Nanobody design against tellurite resistance protein TerB

The target was the tellurite resistance protein TerB from Stackebrandtia albiflava, possibly a single domain of it.

Target sequence: MIDLPLTRALVELVLFIDQSDEEVVDPDAAANCMHSLAGGFDRLDGQQRVEIAELLRVVASEQRDASSRRRVNDLVHELGLSA

Starting nanobody, numbered sequentially along the chain: QVQLVESGGGPVEAGGSLRLSCAASGRTGDIQMMAWFRQAPGKEREFLSVLRWESGSTSIADSVKGRFTMSRDPAKITVYLQMNGLKPEDTAVYYCAATSLLLRLANGRASGYRDWGQGTQVTVSS

Backbone model:
């Protein structure tokens, strides 16, 4: 069951990986991690995809700054969750 | 989940031009970026150009700026690489790549792209 706390945790990790300086997170490692994440979402069924897309939009609205809100909203498309 | 097919490569004389095409099929609705890379024998894969699909904006590597131009046909989910003033050092296999991810730190790196074509050979004779 995908829920809001789990979605928040996922977003925190994605933002850390994607927004870190290259001295903190190696760009090739970040790319590999994000590709693995996207691959995991390919296994979701249609209802699960709708549910997590809605949760991601909620978590986006919880972000304090505009760039993080945009980044989280972009995940919906990046992970293949937009219909 | 995206299939990419490059075409338009072949032999060409130095100073000549070629236009490469890359047609995407499959789950193309998720594509955020498409890029061109090349790999010469014994060398690492080299980034050439990237196009952001939403805006159509492009960026091109300094090594080919002024000679190569990337463009798209939004109706077909196809990108092009126009190559002018070709030199023997441009001889390489040219690859089309695509990703659904906006990877800020890796968009000019091969690791930033999940889907790859099989490549098309460009051979520039002197």
């Amino acid at each position: 069951m995908i829920d809001l706390p789990l979605t928040r945790a996922l977003v925190e990790l994605v933002l850390f990986i994607d927004q870190s300086d290259e001295e903190v997170v190696d760009p090739d490692a970040a790319a590999n991690c994000m590709h693995s994440l996207a691959g995991g979402f390919d296994r979701l069924d249609g209802q699960q995809r709708v549910e997590i897309a809605e949760l991601l939009r909620v978590v986006a609205s919880e972000q304090r700054d505009a760039s993080s809100r945009r980044r989280v909203n972009d995940l919906v498309h990046e992970l293949g969750l937009s219909a | 989940q995206v299939q990419l097919v490059e075409s338009g490569g072949g032999p060409v004389e130095a100073g000549g031009s070629l236009r490469l095409s890359c047609a995407a099929s499959g789950r193309t609705g998720d594509i955020q970026m498409m890029a061109w890379f090349r790999q010469a024998p014994g060398k690492e894969r080299e980034f050439l150009s990237v196009l952001r699909w939403e805006s159509g904006s492009t960026s091109i590597a300094d090594s080919v700026k002024g000679r190569f131009t990337m463009s798209r046909d939004p109706a077909k989910i196809t990108v092009y690489l126009q190559m002018n003033g070709l030199k023997p050092e441009d001889t390489a296999v040219y690859y089309c790549a695509a990703t659904s991810l906006l990877l800020r730190l890796a968009n000019g790196r091969a690791s930033g792209y999940r889907d790859w074509g099989q490549g098309t050979q460009v051979t520039v004779s002197s």

All structures and outcomes described here were predicted by a structural model and have not been verified by measurement.

The first candidate carried R114->L in the binder's CDR3 and was predicted to bind more weakly than the starting design. R114 had rested against H35, on a target helix, whereas the leucine version could not be placed on the target with confidence. A shorter, uncharged side chain may have been a poor match for this acidic protein. The starting design remained the incumbent, the best design so far.

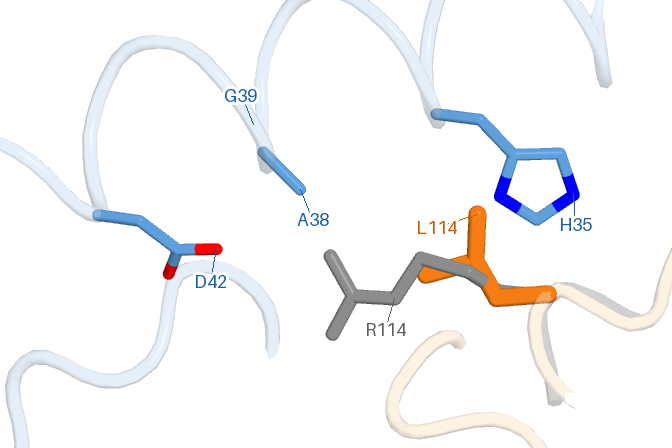
R114->L near target H35, A38 and D42, with the old side chain in gray, the new one in orange and target residues in blue. Only one of the repeated predictions is pictured each time, with dashes for its possible hydrogen bonds; some don't hold up in repeat predictions, and the text doesn't count them.

D30->N, in CDR1, gave a predicted gain. The aspartate had only grazed target H77 and G80, while the asparagine formed a hydrogen bond to the backbone of target E78. An amide can donate to a backbone carbonyl, which a charged carboxylate cannot, and the loss of a negative charge probably helped too. Binder R104 also moved its hydrogen bond from the backbone of target D18 to that of Q19. This candidate became the incumbent.

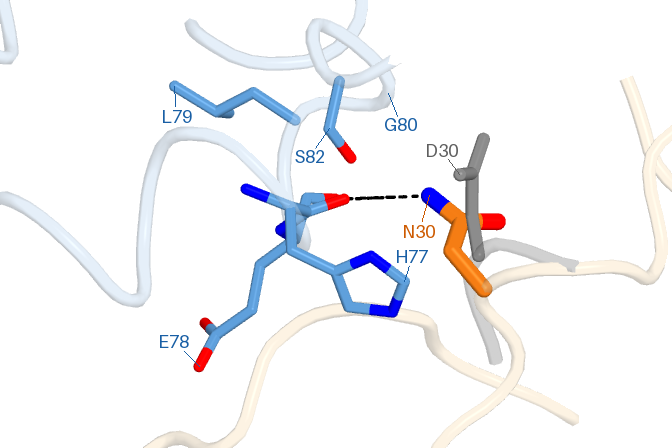
D30->N beside target H77, E78 and G80.

Replacing R104->H in CDR3 was computed to be highly unfavorable. In the incumbent, the arginine had hydrogen-bonded to the backbone of target Q19 and S20 and made a salt bridge with D21, where a helix runs into a loop. With histidine, no reliable complex emerged. Being shorter and mostly neutral, it presumably could not supply the same reach or charge, and R104 was kept.

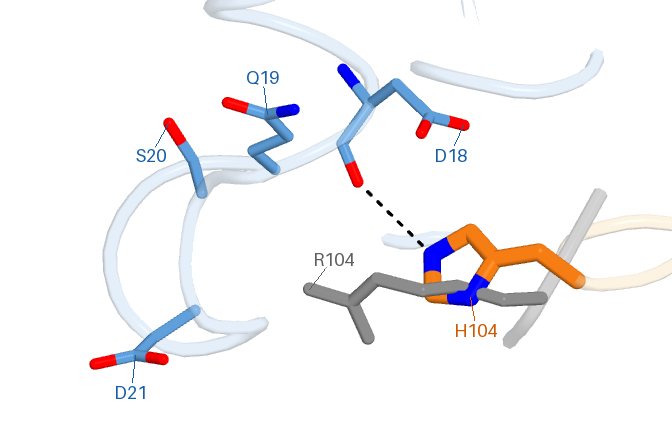
R104->H next to target D18, Q19, S20 and D21.

The candidate with G29->F in CDR1 was expected to be a stronger binder. Glycine had made only marginal contact with target H77, but the phenylalanine ring lay against H77, G80 and A83, at the end of a helix and in the loop after it. The ring likely covered surface that glycine had left exposed. F29 joined N30 in the incumbent.

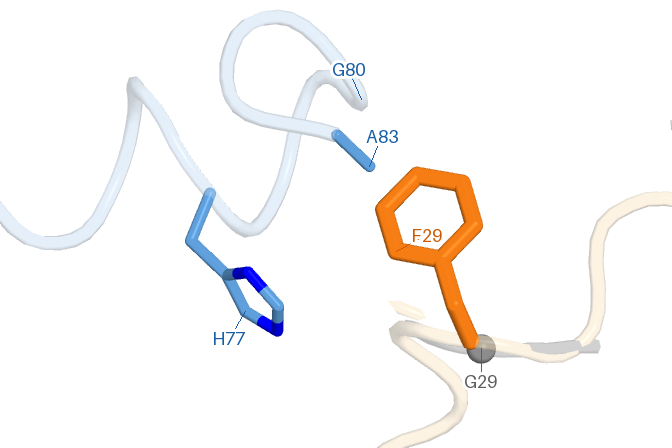
G29->F with target H77, G80 and A83.

A large predicted loss followed L105->V in CDR3. The leucine had nestled against target D21, E22 and P27, and valine held no consistent contact with the target. Leucine's extra carbon may have been needed to reach the proline ring and the nonpolar stems of the acidic residues. The replacement was dropped.

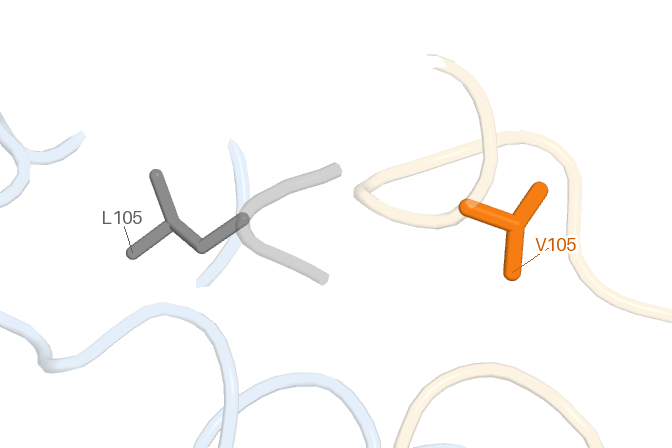
L105->V, with the old binder laid onto the new pose and no target residue close enough to be drawn.

S111->V, also in CDR3, was predicted to be severely damaging. Serine had sat against target D28 and hydrogen-bonded to it, while its backbone bonded to target H35. The valine candidate had no dependable pose, so the cause could only be inferred: a branched side chain may have been too bulky so close to the target helix. The incumbent kept S111.

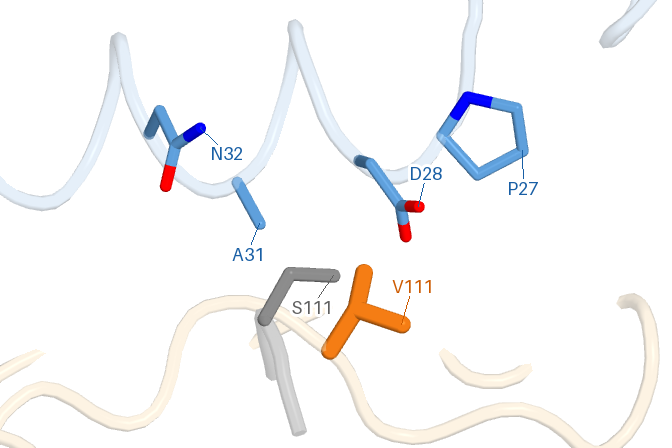
S111->V near target P27, D28 and A31.

With L101->Y in CDR3, the nanobody was predicted to bind much more weakly. L101 had been lodged among target M34, H35 and E78, touching two helices at once. The model could not settle on a complex with tyrosine, whose rigid ring and polar tip probably did not fit a space suited to leucine. L101 stayed.

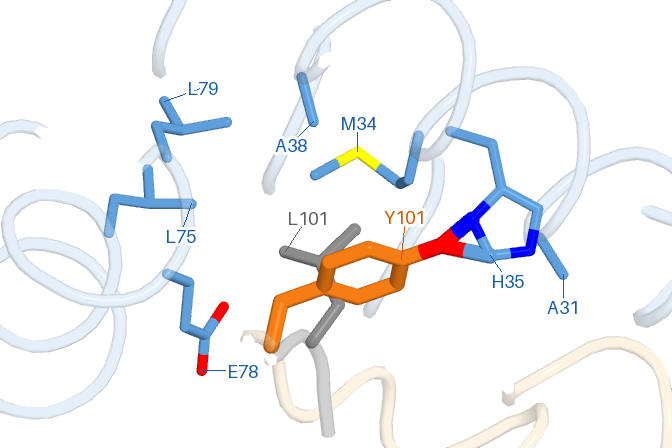
L101->Y among target M34, H35, L75 and E78.

The CDR3 replacement S100->R was computed to be unfavorable. Serine had touched target E78 and hydrogen-bonded to its backbone. Arginine kept that bond, added contact with target A38 and formed a salt bridge with D42, but the pose shifted. Binder L102 met target D74, while in CDR1 F29 left target G80 and N30 lost a hydrogen bond to the backbone of target H77. Accommodating the long side chain seemed to cost more than the salt bridge returned, and the incumbent was unchanged.

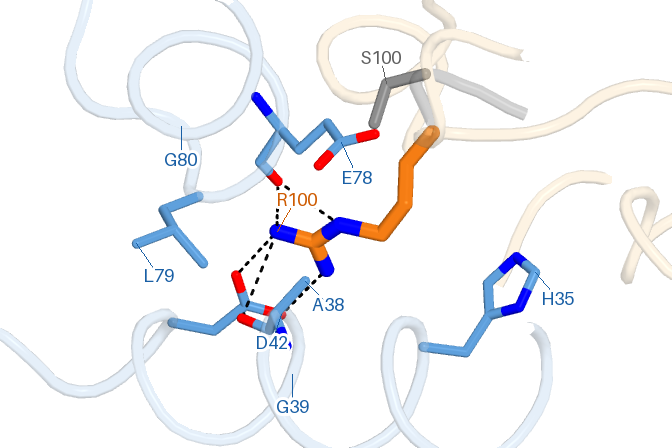
S100->R with target A38, D42 and E78.

The candidate bearing L103->I in CDR3 was expected to be a far weaker binder. Leucine had covered A31 and M34 on one face of a target helix, and its isomer yielded no trustworthy pose. Since the two are about equally large and hydrophobic, shape was the likely problem: isoleucine branches closer to the backbone. It was not carried forward.

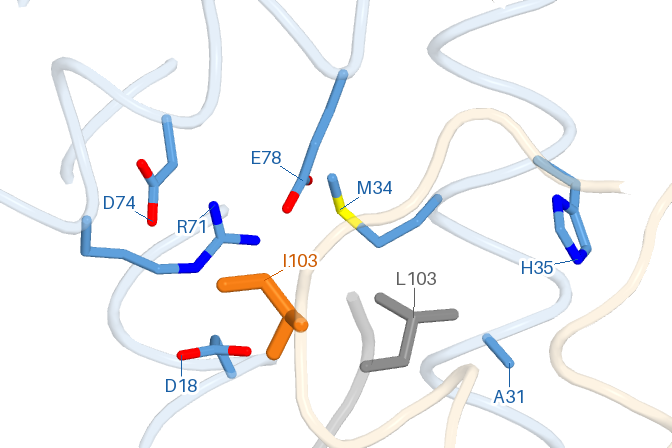
L103->I facing target A31 and M34.

L102->N in CDR3 was predicted to be advantageous. Both residues hydrogen-bonded through their backbone to target R71 and E78, and asparagine gave up the leucine's packing against E78. Elsewhere, binder Q32 came against E78 and the backbone of binder G112 bonded to target H35, while binder R114 lost touch with H35. A polar residue may have suited these charged surroundings better, although the new side chain made no contact that would explain the result. This candidate took over as the incumbent.

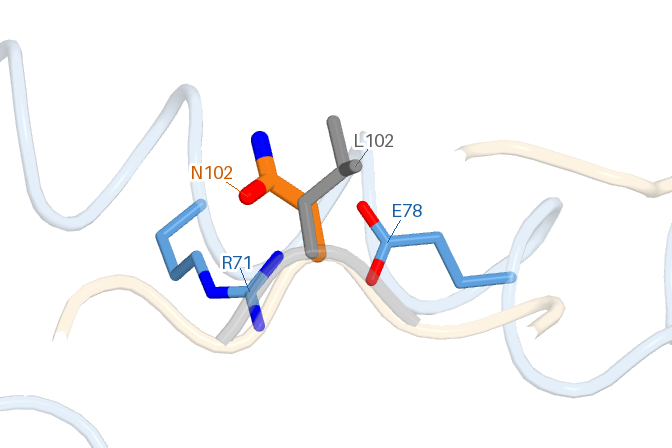
L102->N beside target R71 and E78.

R114->Y in CDR3 produced a large predicted loss. In this incumbent, the arginine lay against target A38 and formed a salt bridge with D42; with tyrosine, the binder's placement became uncertain. Both an aliphatic and an aromatic replacement had now fared poorly here, suggesting that the positive charge or long, flexible reach mattered. R114 was retained.

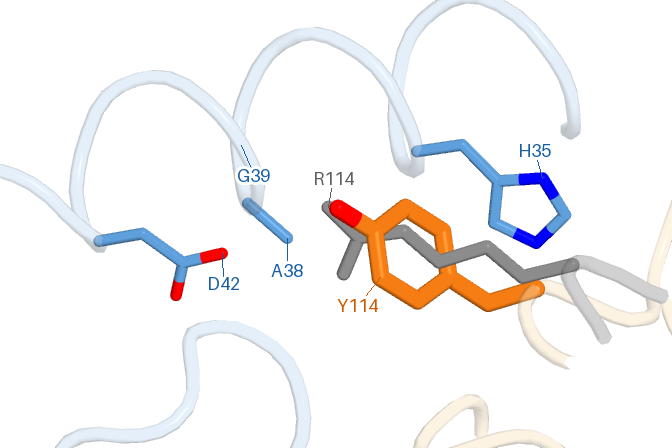
R114->Y near target H35, A38 and D42.

Introducing Q32->L in CDR1 was predicted to be damaging. Glutamine had hydrogen-bonded to target H77 and leaned on E78, whereas leucine made no lasting target contact. Binder L105 also lost target D21, and binder G112 its bond to target H35. New contacts from binder R104 to target D18 and from binder R114 to target H35 apparently did not make up for the missing amide. The incumbent kept Q32.

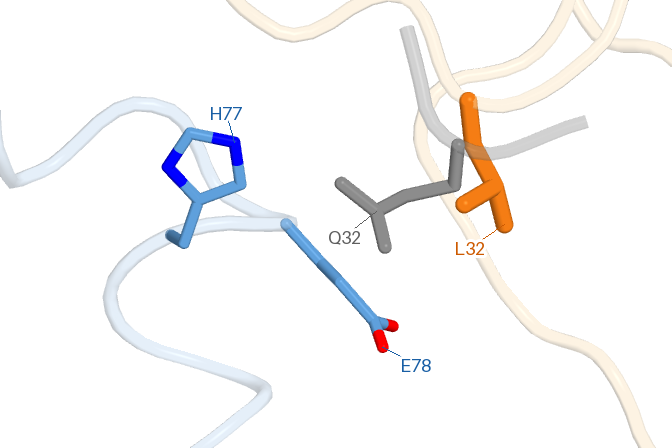
Q32->L next to target H77 and E78.

S111->A in CDR3 was predicted to be tolerated, with essentially no change. Alanine lost the hydrogen bond to target D28 but still sat against it and kept the backbone bond to target H35, and binder T99 and R114 gained contacts with H35. Taken with the valine result, this suggested that small size mattered more here than the hydroxyl. With no clear benefit, the incumbent stood.

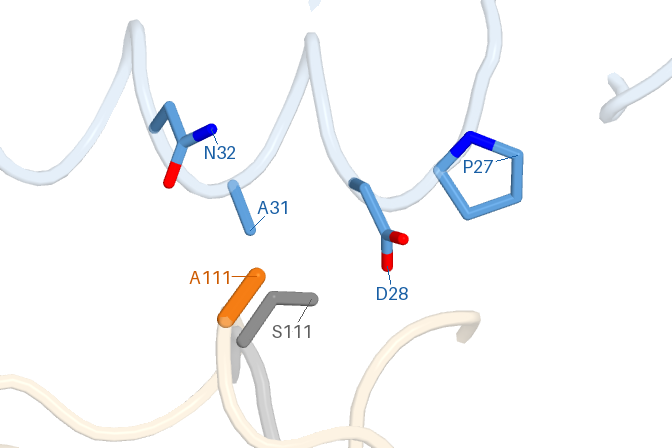
S111->A near target P27, D28 and A31.

The candidate carrying R104->T in CDR3 was predicted to bind far more weakly. Arginine had been donating a hydrogen bond to the backbone of target Q19, and threonine gave no credible pose. As with histidine, a shorter side chain without a firm positive charge seemed unable to serve this acidic stretch of the target. R104 stayed in place.

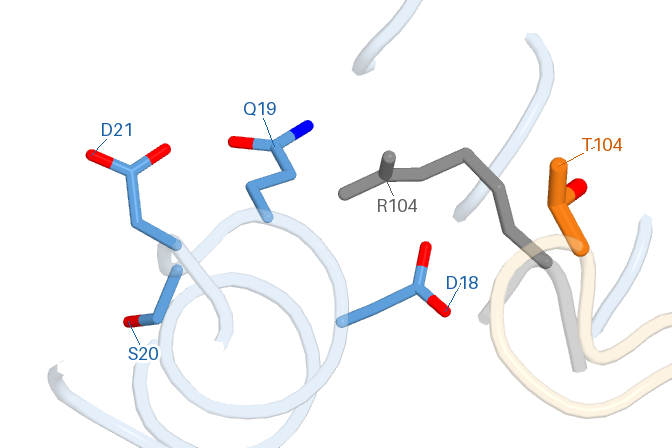
R104->T next to target D18, Q19, S20 and D21.

G112->L in CDR3 led to a predicted loss. Leucine preserved glycine's backbone hydrogen bond to target H35 and added contact with A31, and binder N102 and L103 picked up target D74 and D18, respectively. However, binder E54 came close to the like-charged target D74, F29 lost target G80, and N30 lost both its contact with target H77 and its bond to the E78 backbone. The added bulk may have levered CDR1 away, and the replacement was discarded.

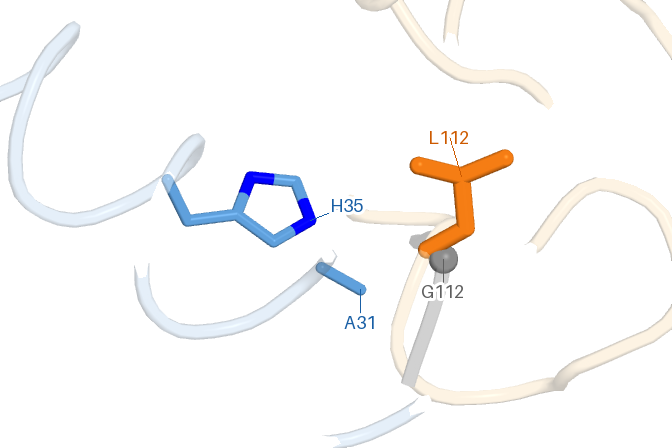
G112->L with target A31 and H35.

A106->T in CDR3 was computed to be strongly unfavorable. Alanine had just brushed target P27 and A31, and threonine pressed more fully on A31. Binder R114 regained target H35, but Q32 lost target E78, N102 lost its backbone bond to target R71, and L105 lost target D21. These scattered losses suggested that even a little extra bulk unsettled the seating of the loop. A106 was kept.

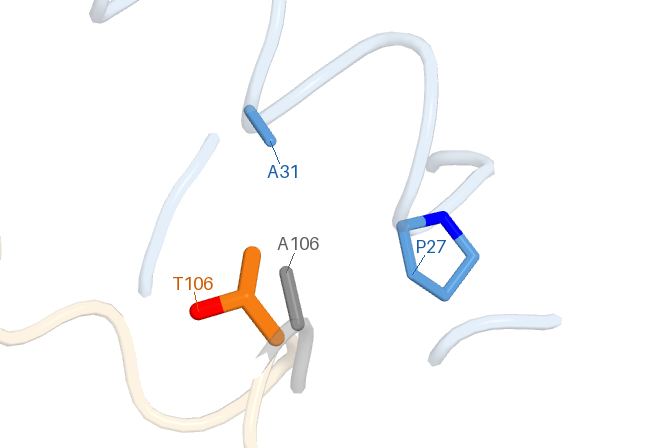
A106->T beside target P27 and A31.

The CDR3 replacement N102->D was predicted to be tolerated, leaving the design about level with the incumbent. Aspartate kept the backbone hydrogen bonds to target R71 and E78, though it put a negative charge near E78, and binder F29 lost target G80. The position appeared to work mainly through its backbone and to accept either small polar residue. The incumbent retained N102.

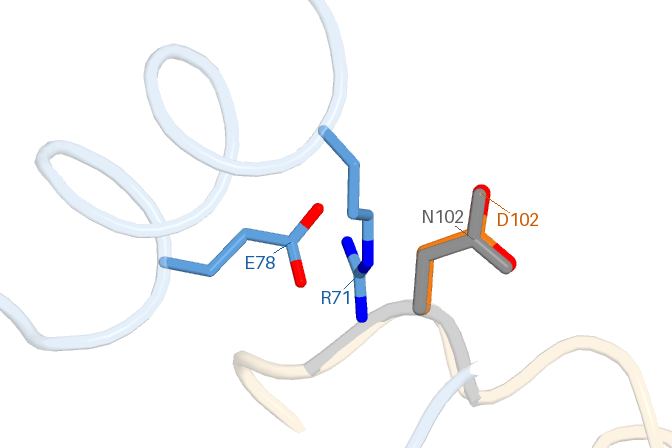
N102->D beside target R71 and E78.

With Y113->L in CDR3, the design was expected to be a much weaker binder. The tyrosine had scarcely reached target H35, yet the leucine candidate could not be positioned reliably. The target contacts did not explain this; the ring may instead have supported the fold of CDR3. Y113 remained.

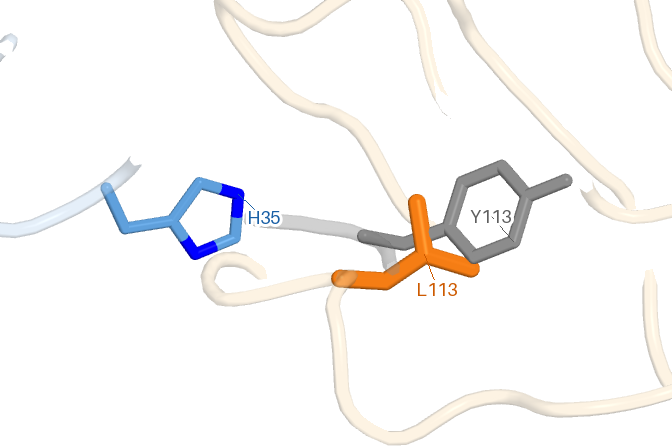
Y113->L near target H35.

The candidate with T99->D in CDR3 was predicted to bind more tightly. Threonine had been at the very edge of contact with target H35, while aspartate lay against it and formed a hydrogen bond. A carboxylate is a good acceptor for a histidine ring NH, which plausibly accounted for the benefit. Binder L103 and R114 also gained contact with H35, while L101 and the S111 backbone lost theirs and F29 lost target G80. This candidate became the incumbent.

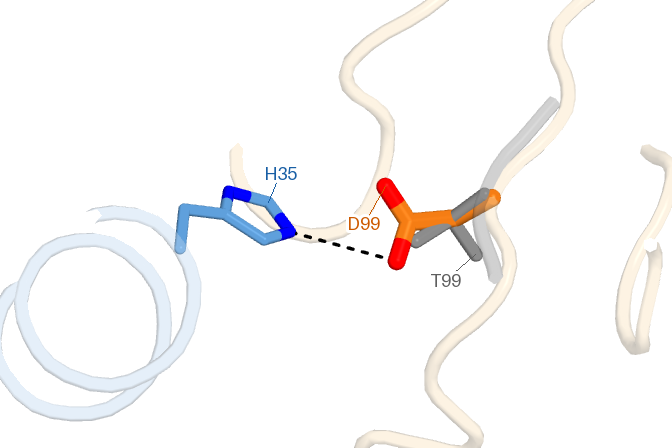
T99->D with target H35.

The best design overall combined G29->F, D30->N, T99->D and L102->N. It was expected to be a far stronger binder than the start, and its interface was modelled with confidence.

Final sequence: QVQLVESGGGPVEAGGSLRLSCAASGRTFNIQMMAWFRQAPGKEREFLSVLRWESGSTSIADSVKGRFTMSRDPAKITVYLQMNGLKPEDTAVYYCAADSLNLRLANGRASGYRDWGQGTQVTVSS

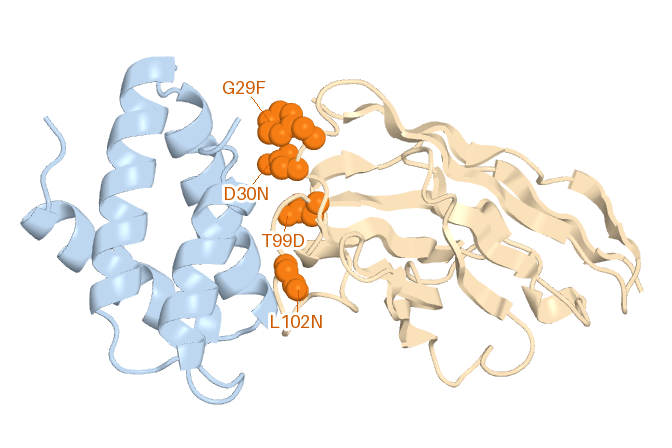
The final complex, with the target in pale blue, the binder in pale orange and the side chains that differ from the start as orange spheres.

The predictions favored an interface carried by CDR3, with closely fitted leucines at binder positions 101 (on target M34 and E78), 103 (on A31, M34 and H35) and 105 (on D21, E22 and P27). Around them, they favored polar partners: binder D99 for target H35, the amides of N30 and Q32 for target H77 and E78, a small S100 for the E78 backbone, and a small polar residue at 102, whose backbone bonded to target R71 and E78. Binder R109 paired with target D28 but was never varied. The arginines at 104 and 114, Y113 and F29 were preferred to the alternatives tried, although of these only R114 had a clear target contact in the final model.

The predictions disfavored reshaping the three leucines, removing the charge from R104 or R114, making position 32 hydrophobic, and adding bulk at 100, 106 or 112. Position 111 accepted serine or alanine but not valine. Against this target, a new local contact was not favored when it came at the cost of the hold that CDR1 had on H77 and E78.